Client: The target is a RES family NAD+ phosphorylase from Streptomyces, possibly a single domain of it: MTSNLPPRDPYELMDFPSVTWEDPQVAFRIHLADNEAAYFGDRGIYRFDAPHWLTGRQRYGTCYLAQSPVGAFLETLGEIRPLAAHLVNERVISELVPSEPFKIADLTDESVVGRYGIFGDLSAGDDYALTQEWGAALQQAGFQGVQYRASHHPQLNETSIALFGPAGVNRDLLKYLKDDGEPEPIYRSLLEEVRDRFDVEVIPAVAW

The starting binder is a nanobody, numbered sequentially along its chain: EVQLVESGGGLVQAGGSLRLSCVASGIILDLSINAWYRQPPGNERDWVATIRGRSTNYADSVKGRFTVSRDNAKNTLYLQMNSLEPEDTATYYCWDDLVEIWGQGTLVTVSS

Computed backbone of the complex, before any changes:
Amino acid sequence: MTSNLPPRDPYELMDFPSVTWEDPQVAFRIHLADNEAAYFGDRGIYRFDAPHWLTGRQRYGTCYLAQSPVGAFLETLGEIRPLAAHLVNERVISELVPSEPFKIADLTDESVVGRYGIFGDLSAGDDYALTQEWGAALQQAGFQGVQYRASHHPQLNETSIALFGPAGVNRDLLKYLKDDGEPEPIYRSLLEEVRDRFDVEVIPAVAW
Amino acid sequence: EVQLVESGGGLVQAGGSLRLSCVASGIILDLSINAWYRQPPGNERDWVATIRGRSTNYADSVKGRFTVSRDNAKNTLYLQMNSLEPEDTATYYCWDDLVEIWGQGTLVTVSS
């Protein structure tokens, strides 16, 4: 088993494979109803959050977006067992497009394997310190986000984007797909799909 | 009501040990990512440790001295703090990512 290495100097990453994420390419975010969809978190607990040593004005926030509603659900709640109904009911889904083109480093590009010290899917492991270091190096190299393989479900075969921006709410970076769009309750059809395809079942409220 | 309640803080001499507890109600801690943060007097809240499933991560300043753990039967998150230093003086908070709430905090004072 060959472990992925820490990132090289950002100057050596400027030619890293990339995609442009731009309108009308839609992405999906499931989030607590009380939170803004365009919230860029900086707590340092998620896979591509800024590493904890990056402080002050240079510390960026990260907003996670999925390629599909199923992808968003699986990334957010797909591993929670048992999945109590209140966790679903407290959340909404937002359908978003970027307000401007973003240059996204593409960790899913097959040409990355065997280059830069990457020997396998960087996002597949549990080493969040490593992925956070890679996110920071790519951000410093000029990329506005990272595209990575979501949830490791072969039948889904989807990517997600970790978008970098100022920490906090940034409504100028993301807009709703629909003209007067707003977050919506998680679709019944989505709940049926995740139950049927991925054995994710929402159960009635659990008394605690 | 969903709540996180920290306890176990107090005054301890440098080199001593303390175990903090965070008892959860209204959620199952094992289902989420939990973290300990601390806020030294007059300073910002700093990350201390995270537990995600069986994975744990620690701030460099506490690595080797602090241990985060959970007791699923008691729905309780723990922070074992050994070899305490005056710089560890802070109010310690637990946090849960699924409901994004904080506890009220428990004060730890480490005297020289």

How does it sit?

Consultant: All structures and outcomes here are computed predictions, not measurements. In CDR1, the binder's I27 and I28 meet target W208, L31 lies against target I80 and R81, and I33 against target Y46. Framework W47 rests on target H52, while R52 in CDR2 reaches target D126 and Y128. CDR3 runs from target R43, I45 and Y46 across to L32, N35, I80 and R91.

Client: Take L to I at position 98, in CDR3. The leucine touches target I80, and its backbone hydrogen-bonds to target R91.

Consultant: It comes out behind in the prediction, so the start remains the incumbent, our best so far. Isoleucine keeps both contacts, which leaves the loss unexplained.

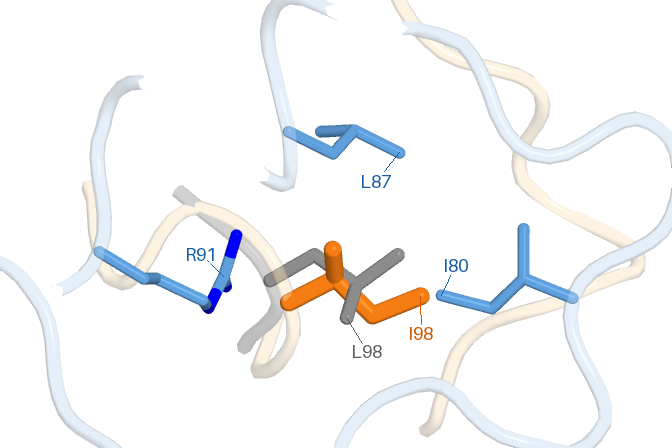
L to I at position 98 near target I80, L87 and R91, with the old side chain gray, the new orange and target residues blue. The close-ups each come from a single predicted structure, whose polar contacts are dashed; the text goes by what most predictions agree on, which may be fewer bonds.

Client: And L to F at position 31, against target I80 and R81?

Consultant: A predicted gain, making this the incumbent. Phenylalanine also reaches target E79, and the binder's G26 gains a backbone hydrogen bond to target H86. The broad ring probably covers this loop more fully.

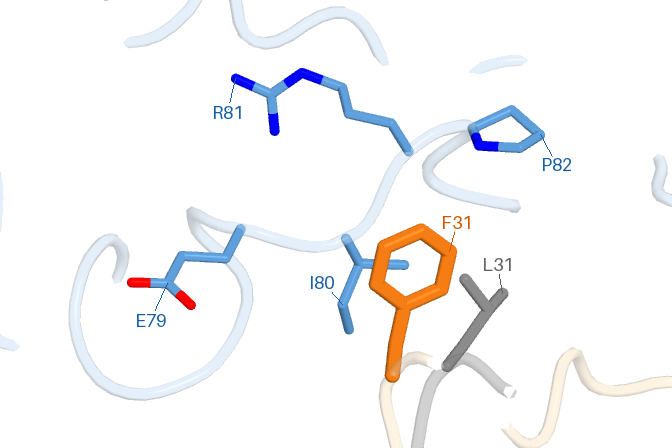
L to F at position 31, with target E79, I80, R81 and P82.

Client: With F31 in place, what about L to I at position 98, beside target I80 and R91?

Consultant: The prediction is essentially level, and the incumbent stays. The local contacts persist, though the bond from binder G26 to target H86 disappears.

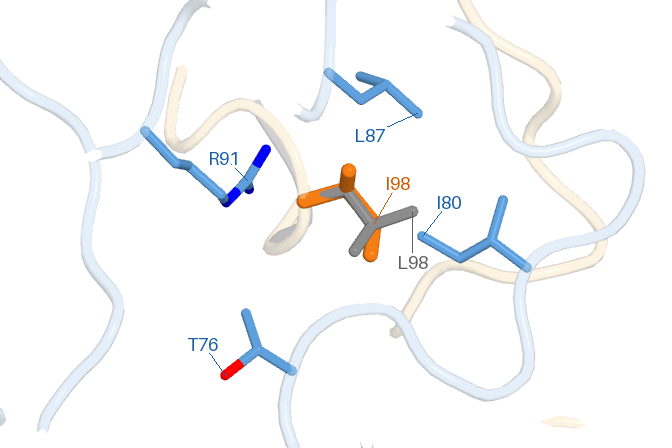
L to I at position 98, with target T76, I80, L87 and R91.

Client: V to M at position 99? The valine only grazes target L32, L87 and E90.

Consultant: That is computed to be favorable and carries forward. Methionine settles against the target's helical L87 and E90, its longer, flexible chain apparently spanning a gap that valine leaves.

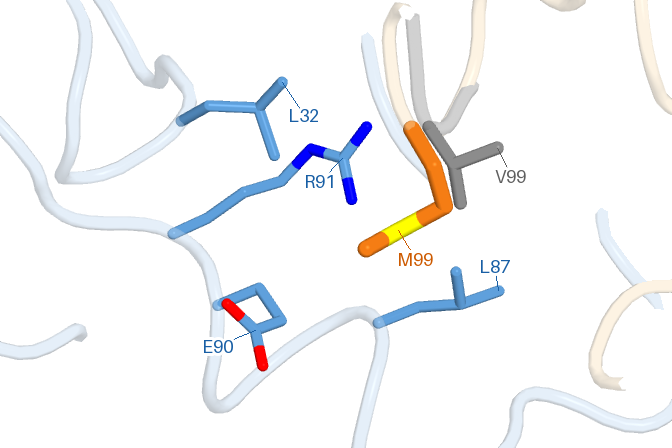
V to M at position 99, with target L32, L87, E90 and R91.

Client: Now alongside M99, L to I at position 98, where leucine still meets target I80 and R91?

Consultant: No appreciable predicted change, so leucine stays. The two isomers make the same contacts.

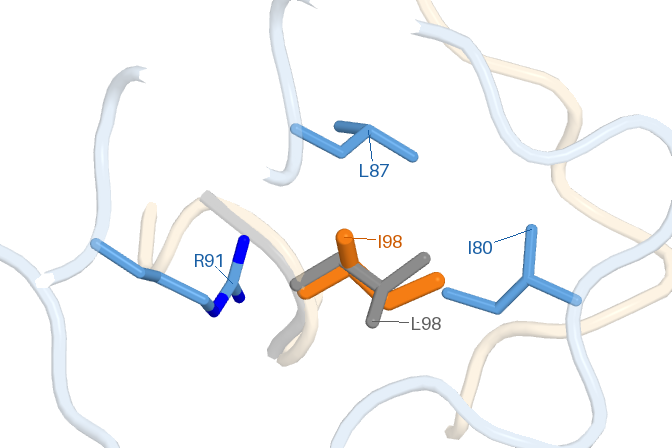
L to I at position 98, with target I80, L87 and R91.

Client: Suppose D to E at position 30 accompanies L to I at position 98. The aspartate, in CDR1, has no stable target contact; the leucine sits as before.

Consultant: This design comes out ahead in the prediction, and both substitutions join the incumbent. E30 has no stable contact either, but I98 adds target L87. Binder I28 now touches target P82, M99 touches target L32, and framework Y37 hydrogen-bonds to target R43. Since I98 alone is neutral, E30 may help indirectly, by itself or through the pairing.

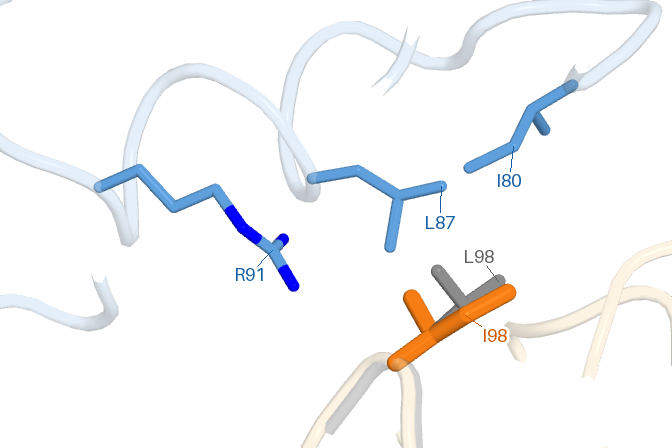
L to I at position 98, with target I80, L87 and R91.

Client: G to S at position 26, with N to V at position 57? The glycine's backbone bonds to target H86, and the asparagine, in CDR2, brushes target H52.

Consultant: A predicted loss, so neither is kept. S26 retains the backbone bond, V57 finds no lasting contact, and binder M99 leaves target L32. The blame cannot be divided between them.

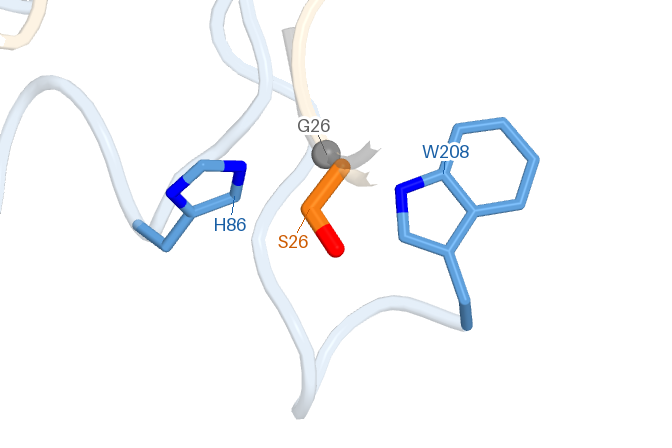
G to S at position 26, with target H86 and W208.

Client: F to T at position 31, plus W to E at position 95? The phenylalanine covers target I80 and R81; the tryptophan, in CDR3, lies against target R43 and I45.

Consultant: The predicted loss is large, and there is no reliable binding arrangement to inspect. Removing both rings plausibly strips away too much packing, though this design cannot separate their effects.

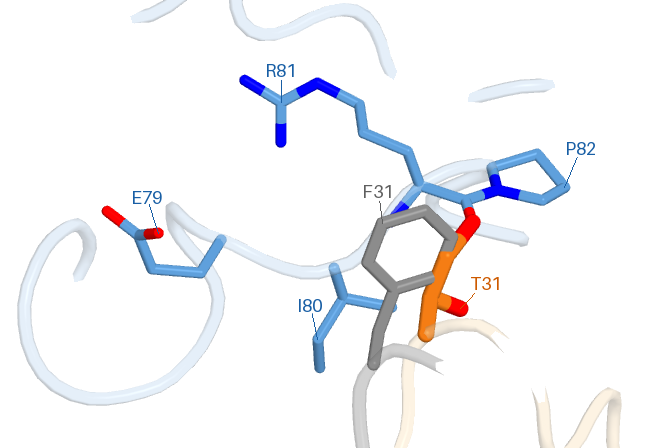
F to T at position 31, with target E79, I80, R81 and P82.

Client: What of N to R at position 57, at the fringe of target H52?

Consultant: The prediction hardly moves, and asparagine stays. Arginine reaches target A129 and hydrogen-bonds to Q132, while the bond from binder Y37 to target R43 goes. New contacts need not bring a net benefit.

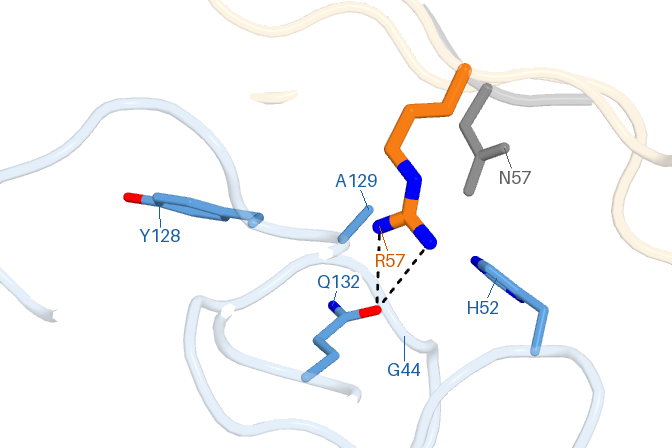
N to R at position 57, with target G44, H52, Y128, A129 and Q132.

Client: F to D at position 31, replacing the ring on target I80 and R81?

Consultant: It is computed to be strongly unfavorable. Aspartate touches only target I80, forming no salt bridge with R81, and binder M99 loses target L32 and L87. A small, charged group seems poor cover for this patch.

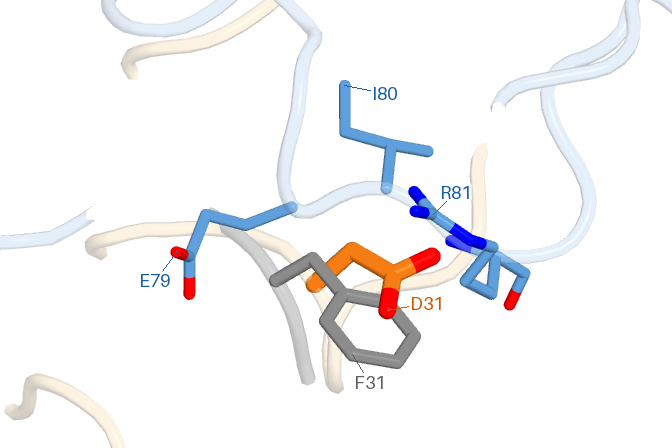
F to D at position 31, with target E79, I80 and R81.

Client: W to Q at position 95, with D to H at position 97? The tryptophan lies on target R43 and I45, and the aspartate both presses on and hydrogen-bonds to target Y46.

Consultant: This falls far behind in the prediction, with no trustworthy placement on the target. Either substitution, or both, could undermine CDR3's hold on that loop.

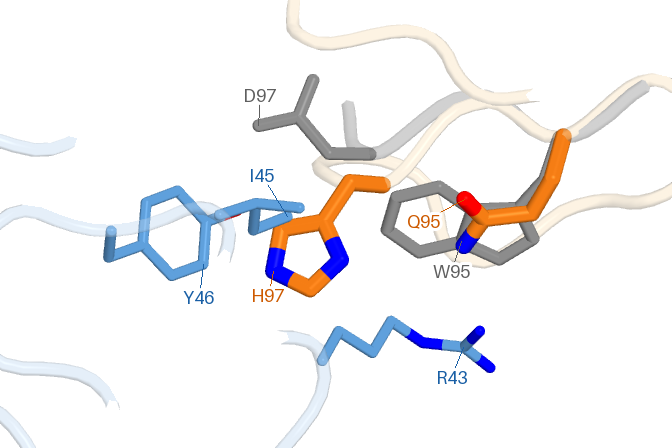
W to Q at position 95 and D to H at position 97, laid onto the incumbent's pose, with target R43, I45 and Y46.

Client: G to Y at position 26, where the backbone bonds to target H86?

Consultant: A large predicted loss. Tyrosine makes no stable contact, binder I28 loses target P82 and W208, and F31 loses target R81. Glycine may permit a CDR1 shape that a bulky residue disturbs.

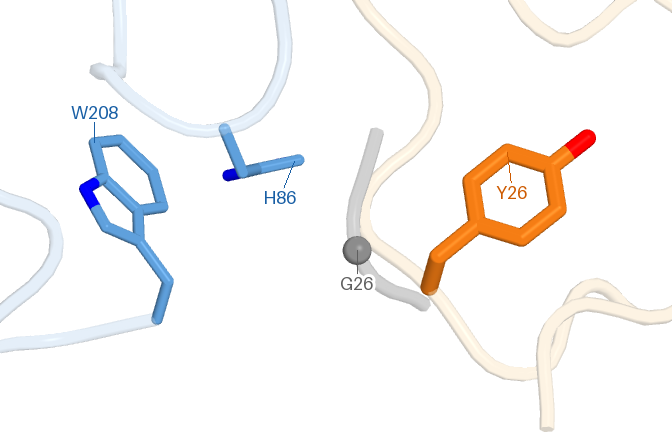
G to Y at position 26, with target H86 and W208.

Client: G to I at position 26, with E to P at position 100? Besides glycine's bond to target H86, this involves a glutamate that touches target L32 and hydrogen-bonds to N35.

Consultant: The pair comes out well behind in the prediction. I26 merely skims target H86, and P100 keeps target L32 but lacks a polar side chain for N35. Either lost bond could matter, as could the stiffer backbone.

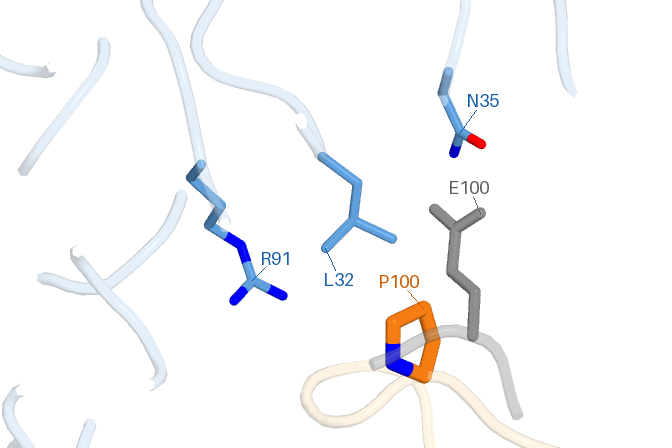
E to P at position 100, with target L32, N35 and R91.

Client: N to S at position 57, again just brushing target H52?

Consultant: Predicted binding is about unchanged, and the incumbent stands. Serine has no lasting contact, suggesting this position contributes little.

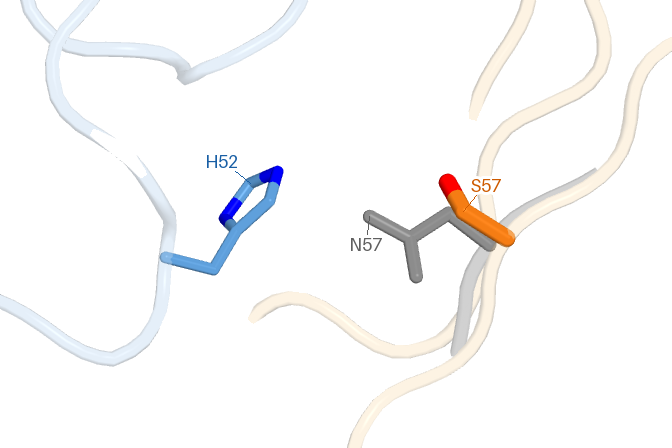
N to S at position 57, with target H52.

Client: W to E at position 95 by itself, against target R43 and I45?

Consultant: That is computed to be sharply unfavorable. Glutamate forms a salt bridge with target R43 but loses I45, and framework W102 comes off R43 too. Charge pairing apparently cannot replace the ring's broad surface.

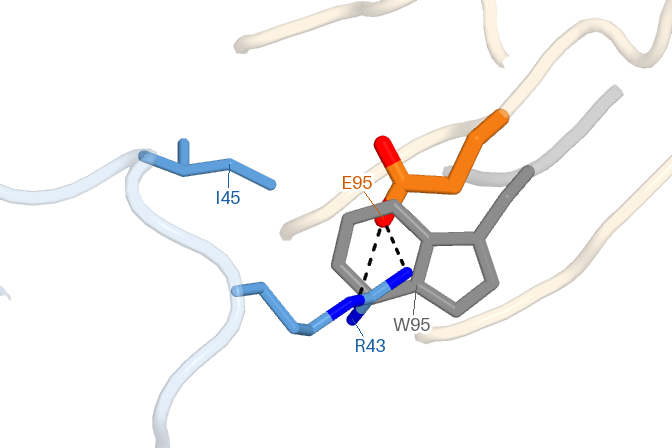
W to E at position 95, with target R43 and I45.

Client: R to L at position 52? In the incumbent, the arginine lies on target Y128, salt-bridges to D126 and hydrogen-bonds to that residue's backbone.

Consultant: It comes out behind in the prediction. Leucine touches both residues but can make neither polar interaction. Binder S55 picks up a bond to the target's D126 backbone, seemingly too little to compensate.

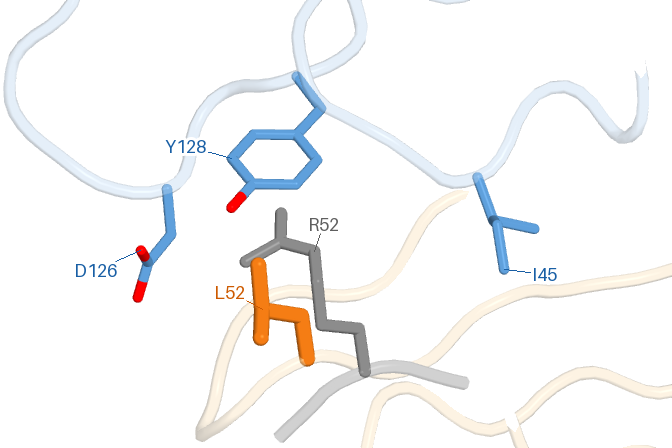
R to L at position 52, with target I45, D126 and Y128.

Client: M to R at position 99, nestled among target L32, L87 and E90?

Consultant: The result is a predicted loss. Arginine keeps target L87 and salt-bridges to E90, but gives up L32, and binder G26 loses its bond to target H86. This partly hydrophobic site probably suits a long, uncharged chain better.

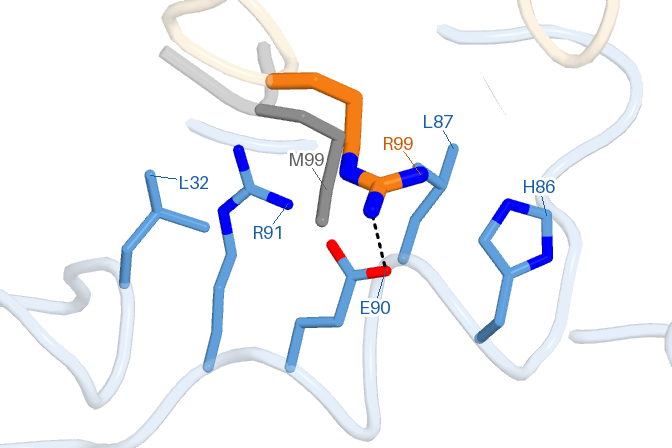
M to R at position 99, with target L32, H86, L87, E90 and R91.

Client: Which design is best overall?

Consultant: The incumbent with E30, F31, I98 and M99, which comes out far ahead of the start in the prediction and has a confidently modelled interface: EVQLVESGGGLVQAGGSLRLSCVASGIILEFSINAWYRQPPGNERDWVATIRGRSTNYADSVKGRFTVSRDNAKNTLYLQMNSLEPEDTATYYCWDDIMEIWGQGTLVTVSS

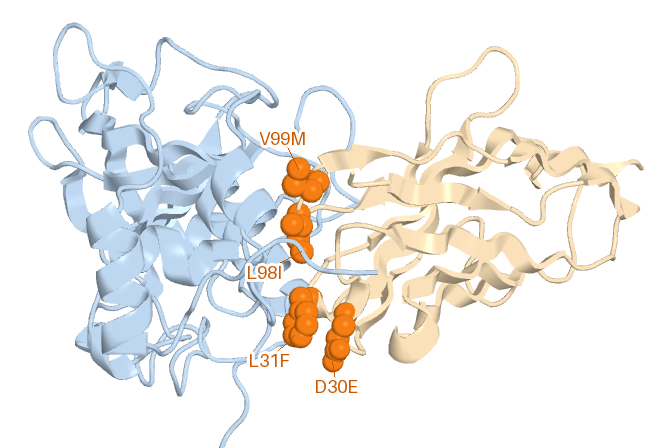
The whole final complex, target pale blue and binder pale orange, with side chains that differ from the start as orange spheres.

Client: So what does this target want from a binder?

Consultant: The predictions favor aromatic rings at binder position 31, over target I80 and R81, and at 95, over target R43 and I45. They favor methionine at 99, among target L32, L87 and E90, arginine at 52 for target D126, and glycine at 26 beside target H86. Isoleucine at 98 is favored only in company with E30.

The binder's D97 and E100 supply hydrogen bonds to target Y46 and N35, though neither is tested alone. Position 57 tolerates arginine or serine without benefit. The predictions argue against bulk at 26, leucine at 52, and trading the packing at 31, 95 or 99 for a charge, even where a salt bridge forms.